Engineer: The target is the divalent-cation tolerance protein CutA, from unclassified Candidatus Saccharibacteria, and the binder is a nanobody.

Target sequence: MSRFCQVWLTVGDKDQADKIASVLLAKQLVACVRQIPTSSDFRWKGKVEHSDEIILLMESSLELFENIEEEVTKLHKYDTFVLEATPISSISKSAQKWLKDELKNV

Starting nanobody: QVQLVETGGGLVQPGGSLKLSCAASGSISSFSDVGWYRQAPGKQRELVATMFSDGSTYSEDSVKGRFTISRDNAKNTVYLQMNSLKPEDTAVYYCNARFRPRSLDNYWGQGTQVTVSS

In silico complex, binder last:
């Protein structure tokens, strides 16, 4: 059964990225965290804002999404954050085994 | 090379307390995370508590309010104060330190046994 997904989270600084990555990996809620520096333009309270941010791109499973959100909520500096999951329709066999082996069982 | 040595484990009755120490051969202020994991027989190693370089902490829900992580940078030592111990806290406790999410910069101690039983 393929329930694996990519999980995306944007955070405002490296310190937050490192703390969130550390906890999610240690709890086996994600198998991998890629930290990608980015520049963001976004609407906020009626204005267009700009910020340099970090994207956390992670491999996990849909069954773990609520657990991930719970931990991110404890660690994120801001009340509003974008945490998204995209189902993986196809993944290599070796990666599928790796995700099964490294993720927390539900 | 950084070496970590845990001490302070032992046998204790339910409701008791222990204080674990982890002495480092190098500066612990250089790590992004220092902390404690535990492994009970037949189970995977699990995170117990972490202290980040800015002094903020994270604790697993099962130990929150009972266990407190602290450090003394001058002594290069990390502590875990364990109060209100329960039989389910029985495990080998490991000290861990790492710089960034790089496997080569990840250091573990040898472990110290904590046994909680009457």
């Amino acid at each position: 059964m393929s329930r694996f997904c990519q999980v995306w989270l944007t955070v405002g600084d490296k310190d937050q990225a490192d703390k969130i990555a550390s906890v999610l990996l240690a709890k086996q809620l994600v198998a991998c965290v890629r930290q990608i520096p980015t520049s963001s333009d976004f609407r906020w309270k009626g204005k267009v804002e700009h910020s340099d941010e970090i994207i956390l791109l992670m491999e996990s499973s849909l069954e773990l999404f609520e657990n991930i959100e719970e931990e991110v909520t404890k660690l994120h500096k801001y009340d509003t954050f974008v945490l998204e999951a995209t189902p993986i329709s196809s993944i290599s066999k070796s990666a599928q085994k790796w995700l099964k082996d490294e993720l927390k069982n539900v | 090379q950084v070496q970590l040595v845990e001490t302070g484990g032992g046998l204790v009755q339910p409701g008791g307390s222990l204080k674990l120490s982890c002495a480092a051969s190098g500066s612990i202020s250089s790590f992004s995370d220092v902390g404690w994991y535990r492994q009970a027989p037949g189970k995977q190693r699990e995170l117990v508590a972490t202290m980040f370089s800015d002094g903020s902490t994270y604790s697993e829900d099962s130990v929150k309010g009972r266990f407190t992580i602290s450090r003394d940078n001058a002594k290069n030592t990390v502590y875990l104060q364990m109060n209100s111990l329960k039989p389910e806290d029985t495990a080998v406790y490991y000290c861990n330190a790492r710089f960034r999410p790089r496997s080569l910069d990840n250091y573990w101690g040898q472990g110290t046994q904590v046994t909680v039983s009457s």

Where is the site?

Analyst: It is a mostly helical surface that includes target D18, K19, S22, V23, K27, E71 and K74. Numbering is sequential along each chain, rather than by an antibody scheme. All structures and changes in binding here are computed, and none is confirmed by measurement.

Engineer: What about R to D at binder position 98, in CDR3? The arginine hydrogen-bonds to target S22.

Analyst: Predicted binding is weaker than for the starting design. No reliable pose emerges, but the shorter aspartate may be unable to reach S22.

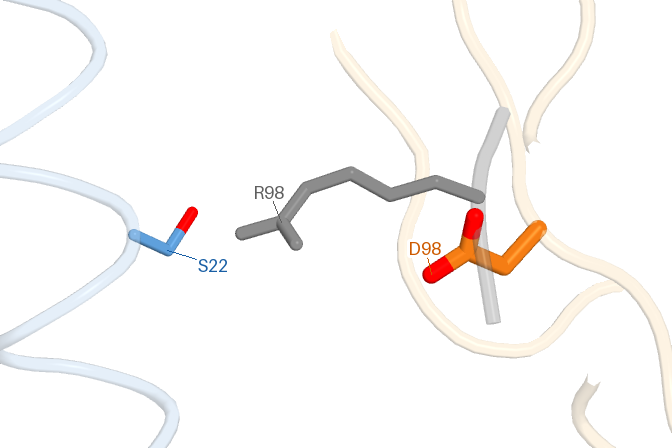
R to D at position 98 is overlaid on the earlier pose, with the old side chain gray, the new one orange and target S22 blue. Here and below, any dashes link polar atoms that lie close in one sampled model; the text counts only contacts that most of the models share.

Engineer: And Y to L at position 58, in CDR2? The tyrosine rests against target V23 and hydrogen-bonds to K27 and E71.

Analyst: The modelled interface deteriorates. The binder's placement is uncertain, though leucine's side chain cannot make those hydrogen bonds.

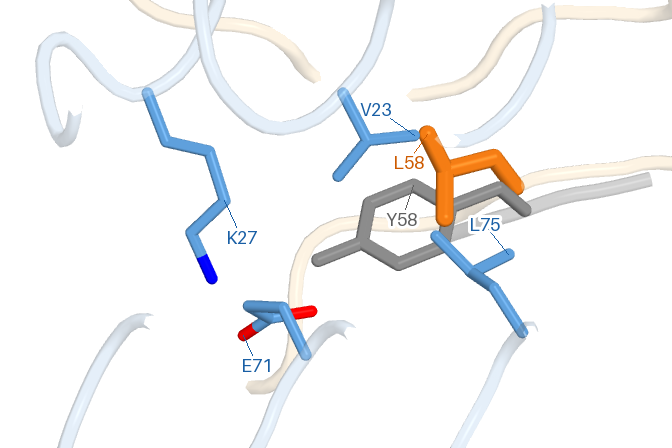
Y to L at position 58 is overlaid on the earlier pose near target V23, K27, E71 and L75.

Engineer: What of S to F at position 32, a CDR1 residue with no stable target contact?

Analyst: The calculation favors it, making this the best design so far. The ring lies against target D18, K19 and S22, probably adding buried surface. Binder Y58 gains packing with target E71 and binder P101 with target D18, while binder D33 loses its hydrogen bond to S22.

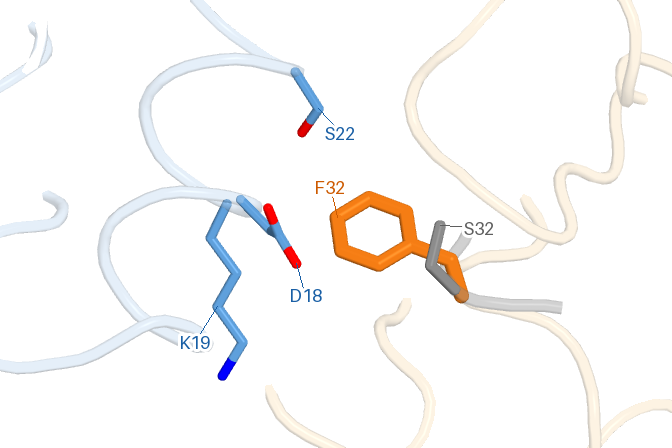
S to F at position 32 is shown with target D18, K19 and S22.

Engineer: With F32 kept, consider D to N at position 54. This CDR2 aspartate forms a salt bridge with target K19 but sits near the like-charged D15.

Analyst: That is predicted to be very damaging, and no pose is dependable. The salt bridge apparently outweighs any repulsion from D15.

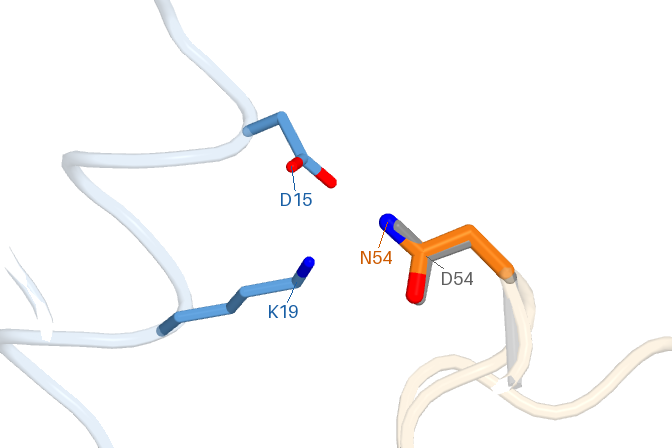
D to N at position 54 is overlaid on the earlier pose near target D15 and K19.

Engineer: How about F to Y at position 52 with S to G at position 56? In CDR2, F52 leans on target K19 and S56 hydrogen-bonds to it.

Analyst: The pair is strongly disfavored by the calculation, leaving the pose unresolved. Glycine removes a hydroxyl partner for K19, but this variant cannot separate the two replacements.

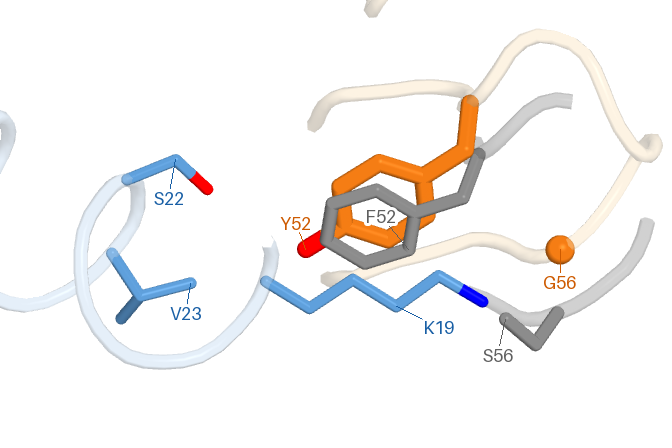
F to Y at position 52 and S to G at position 56 are shown with target K19, S22 and V23.

Engineer: Take Y to D at position 58, where the tyrosine touches target V23, K27 and E71.

Analyst: Predicted binding is much weaker, with no trustworthy pose. Aspartate gives up the ring and could bring negative charge near E71.

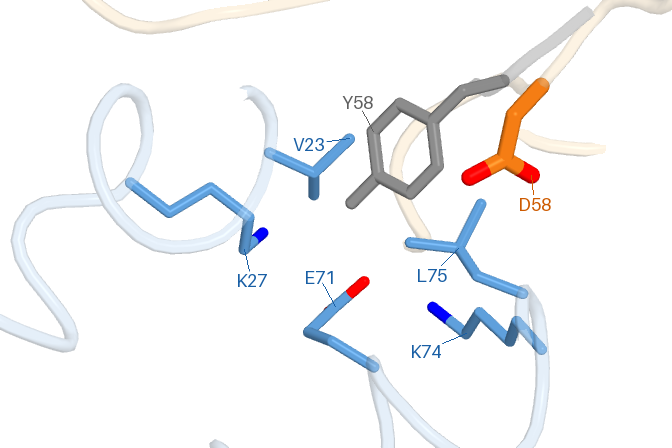
Y to D at position 58 is overlaid on the earlier pose near target V23, K27, E71, K74 and L75.

Engineer: What does F to T at position 52 do, given that ring's contact with target K19?

Analyst: It is expected to hurt badly. The docking is uncertain, but threonine is probably too small to cover the lysine's hydrocarbon stem.

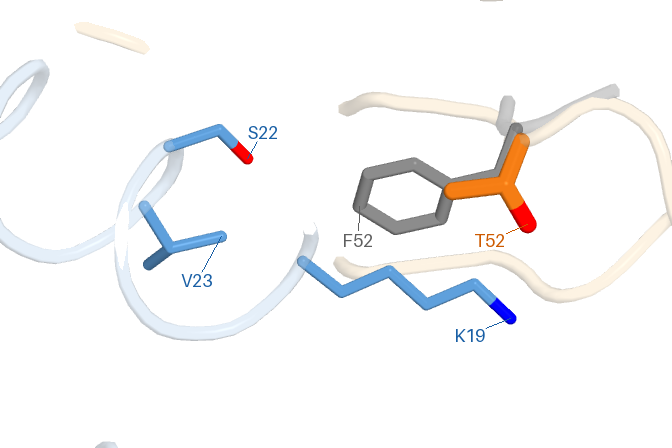
F to T at position 52 is overlaid on the earlier pose near target K19, S22 and V23.

Engineer: Consider D to E at position 33 with R to H at position 102. Neither residue, in CDR1 and CDR3 respectively, currently holds a target contact.

Analyst: The modelled interface improves, and both enter the best design so far. E33 hydrogen-bonds to target S22, plausibly through its longer reach, while H102 makes no stable contact. Neither can be credited alone.

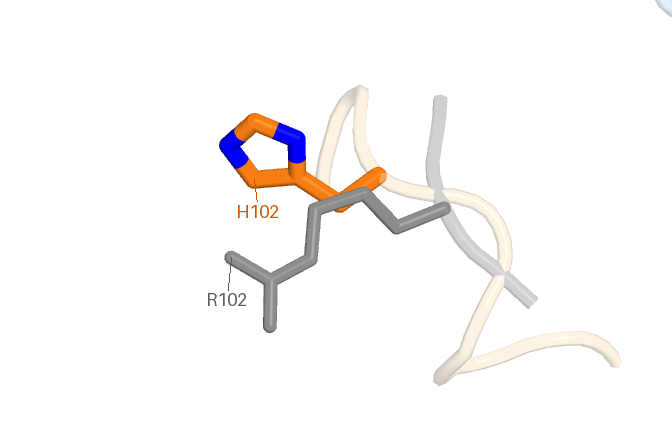
R to H at position 102 is shown, with no target residue close enough to draw.

Engineer: On that background, what about F to E at position 52, which lies against target K19?

Analyst: The calculation strongly disfavors it and settles on no pose. A possible charge pair with K19 seems a poor substitute for an aromatic face.

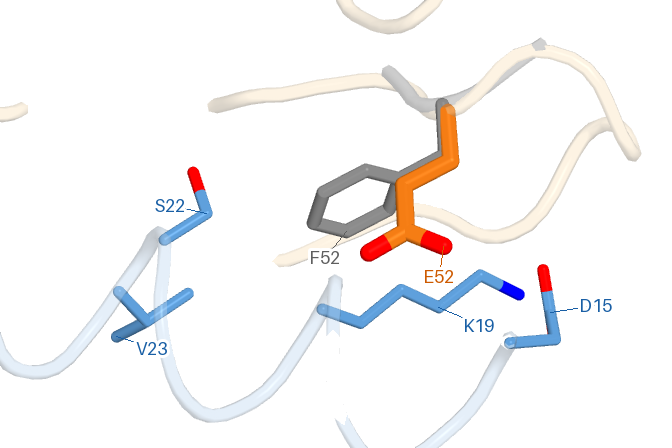
F to E at position 52 is overlaid on the earlier pose near target D15, K19, S22 and V23.

Engineer: And Y to R at position 58? The tyrosine now touches target V23, E71 and L75, and hydrogen-bonds to K27 and E71.

Analyst: The modelled interface deteriorates sharply, without a clear pose. Arginine might pair with E71, but nearby K27 and K74 could repel it.

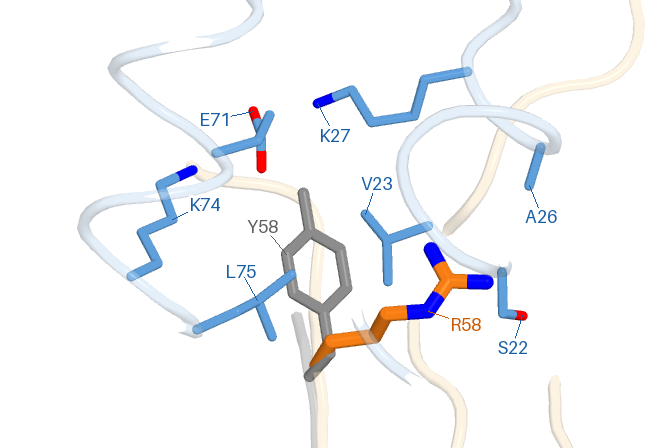
Y to R at position 58 is overlaid on the earlier pose near target S22, V23, A26, K27, E71, K74 and L75.

Engineer: What of P to S at position 101, where the CDR3 proline touches target D18?

Analyst: It is predicted to be tolerated, with essentially no change, so proline stays. Serine makes no lasting contact, suggesting that this one contributes little.

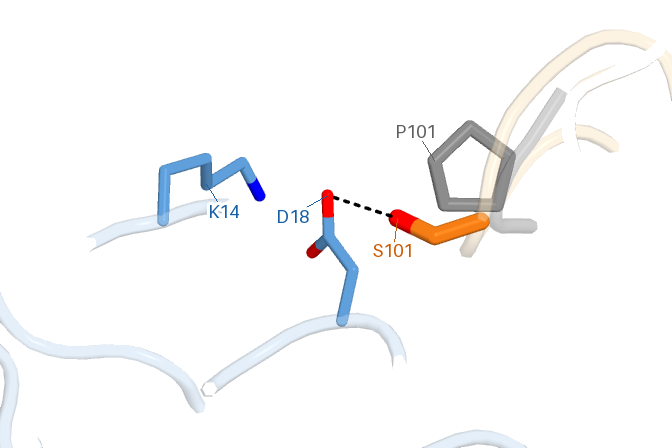
P to S at position 101 is shown with target K14 and D18.

Engineer: How does F to Y at position 52 fare alone, replacing the ring against target K19?

Analyst: Predicted binding is weaker. Tyrosine still lies against K19, so the contacts do not explain the loss. Its hydroxyl may be poorly accommodated.

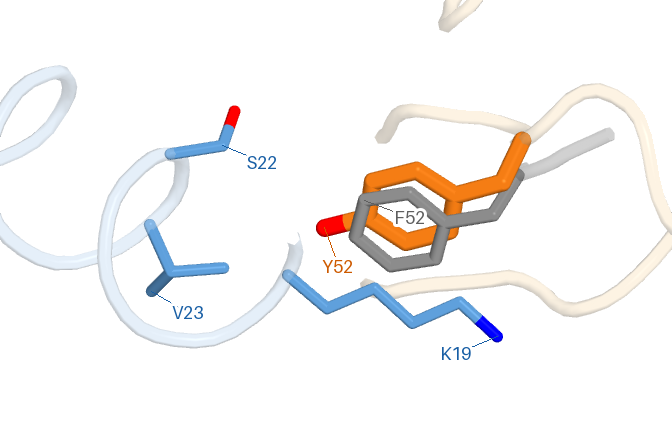
F to Y at position 52 is shown with target K19, S22 and V23.

Engineer: And F to S at position 52, at that same K19 contact?

Analyst: A large loss is predicted, and the binder has no convincing placement. Like threonine, serine probably offers too little nonpolar surface.

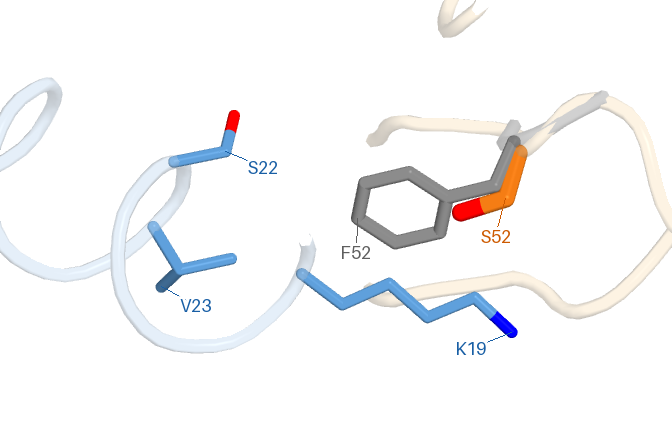
F to S at position 52 is overlaid on the earlier pose near target K19, S22 and V23.

Engineer: What about F to W at position 52, again beside target K19?

Analyst: This is predicted to be advantageous and becomes the best design so far. Tryptophan keeps K19 and also reaches target V23, so its broader ring system probably covers more of the helix.

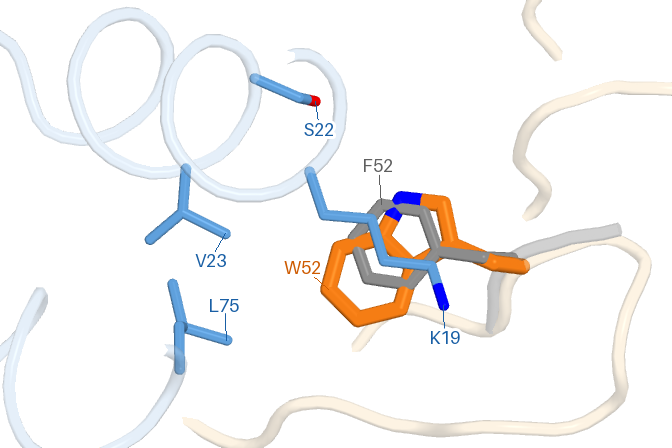
F to W at position 52 is shown with target K19, S22, V23 and L75.

Engineer: With W52 present, what does Y to L at position 58 do? Tyrosine still contacts target V23 and hydrogen-bonds to K27 and E71.

Analyst: It is expected to hurt greatly. Leucine nestles against target V23, K74 and L75, and binder D61 no longer sits near the like-charged target E71. Neither seems to compensate for the lost hydrogen bonds.

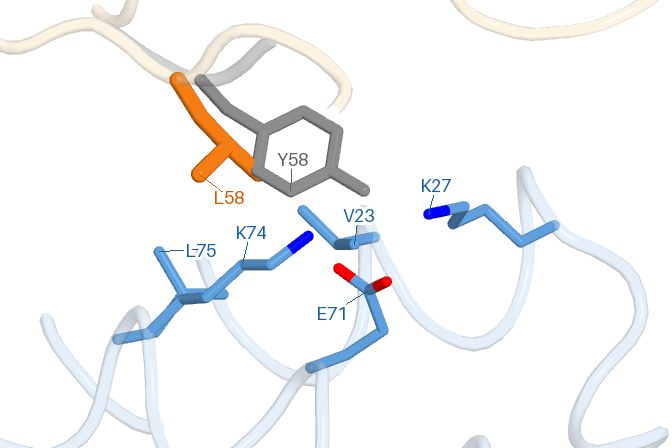
Y to L at position 58 is shown with target V23, K27, E71, K74 and L75.

Engineer: Consider S to Y at position 59, a CDR2 residue with no persistent target contact.

Analyst: Predicted binding is stronger, so it joins the best design so far. Tyrosine makes no persistent contact either, which leaves the gain unexplained.

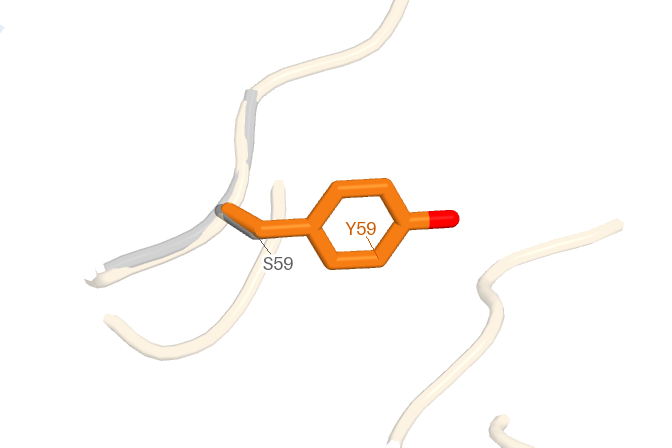
S to Y at position 59 is shown, with no target residue close enough to draw.

Engineer: Beside Y59, how does Y to R at position 58 fare? The tyrosine retains its contacts with target V23, K27 and E71.

Analyst: The calculation again disfavors it heavily and finds no reliable pose. Arginine apparently cannot reproduce tyrosine's combination of packing and hydrogen bonding.

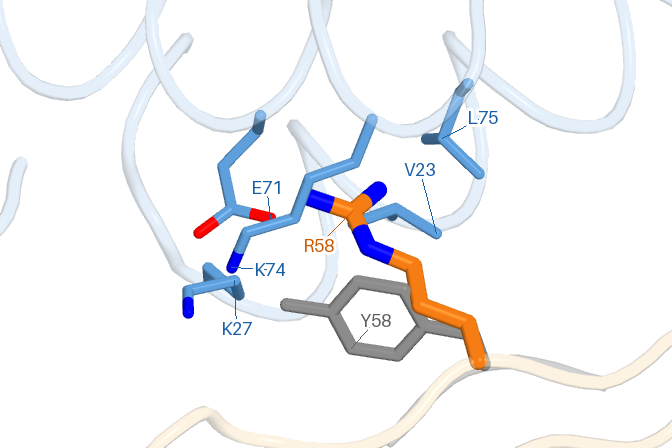
Y to R at position 58 is overlaid on the earlier pose near target V23, K27, E71, K74 and L75.

Engineer: Which design is best overall?

Analyst: The one carrying F32, E33, W52, Y59 and H102. Its predicted binding is much stronger than the start's, with moderate confidence in the interface. In this model, H102 also hydrogen-bonds to target K14.

Final nanobody: QVQLVETGGGLVQPGGSLKLSCAASGSISSFFEVGWYRQAPGKQRELVATMWSDGSTYYEDSVKGRFTISRDNAKNTVYLQMNSLKPEDTAVYYCNARFRPHSLDNYWGQGTQVTVSS

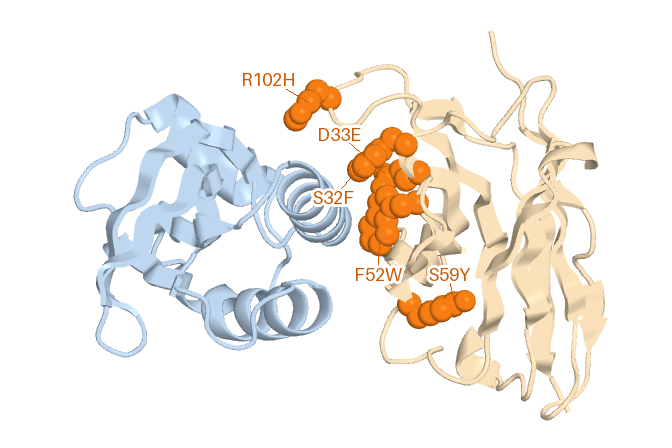
The final complex shows the target in pale blue, the binder in pale orange and the changed side chains as orange spheres.

Engineer: What does this target want from a binder?

Analyst: The predictions favor aromatic surface against its helices: binder F32 over target D18 and S22, W52 over K19 and V23, and Y58 against V23 with hydrogen bonds to K27 and E71. They also favor a negative charge at binder position 54 for target K19. Other modelled contacts, not tested singly, link binder S56 to target K19, E33 to S22, and the acidic framework residues E60 and D61 to K27 and K74. Tyrosine at binder position 59 is favored for unclear reasons, while position 101 tolerates serine.

The predictions argue against small or acidic residues, or tyrosine, at position 52, against leucine, aspartate or arginine at 58, against asparagine at 54, and against aspartate at 98.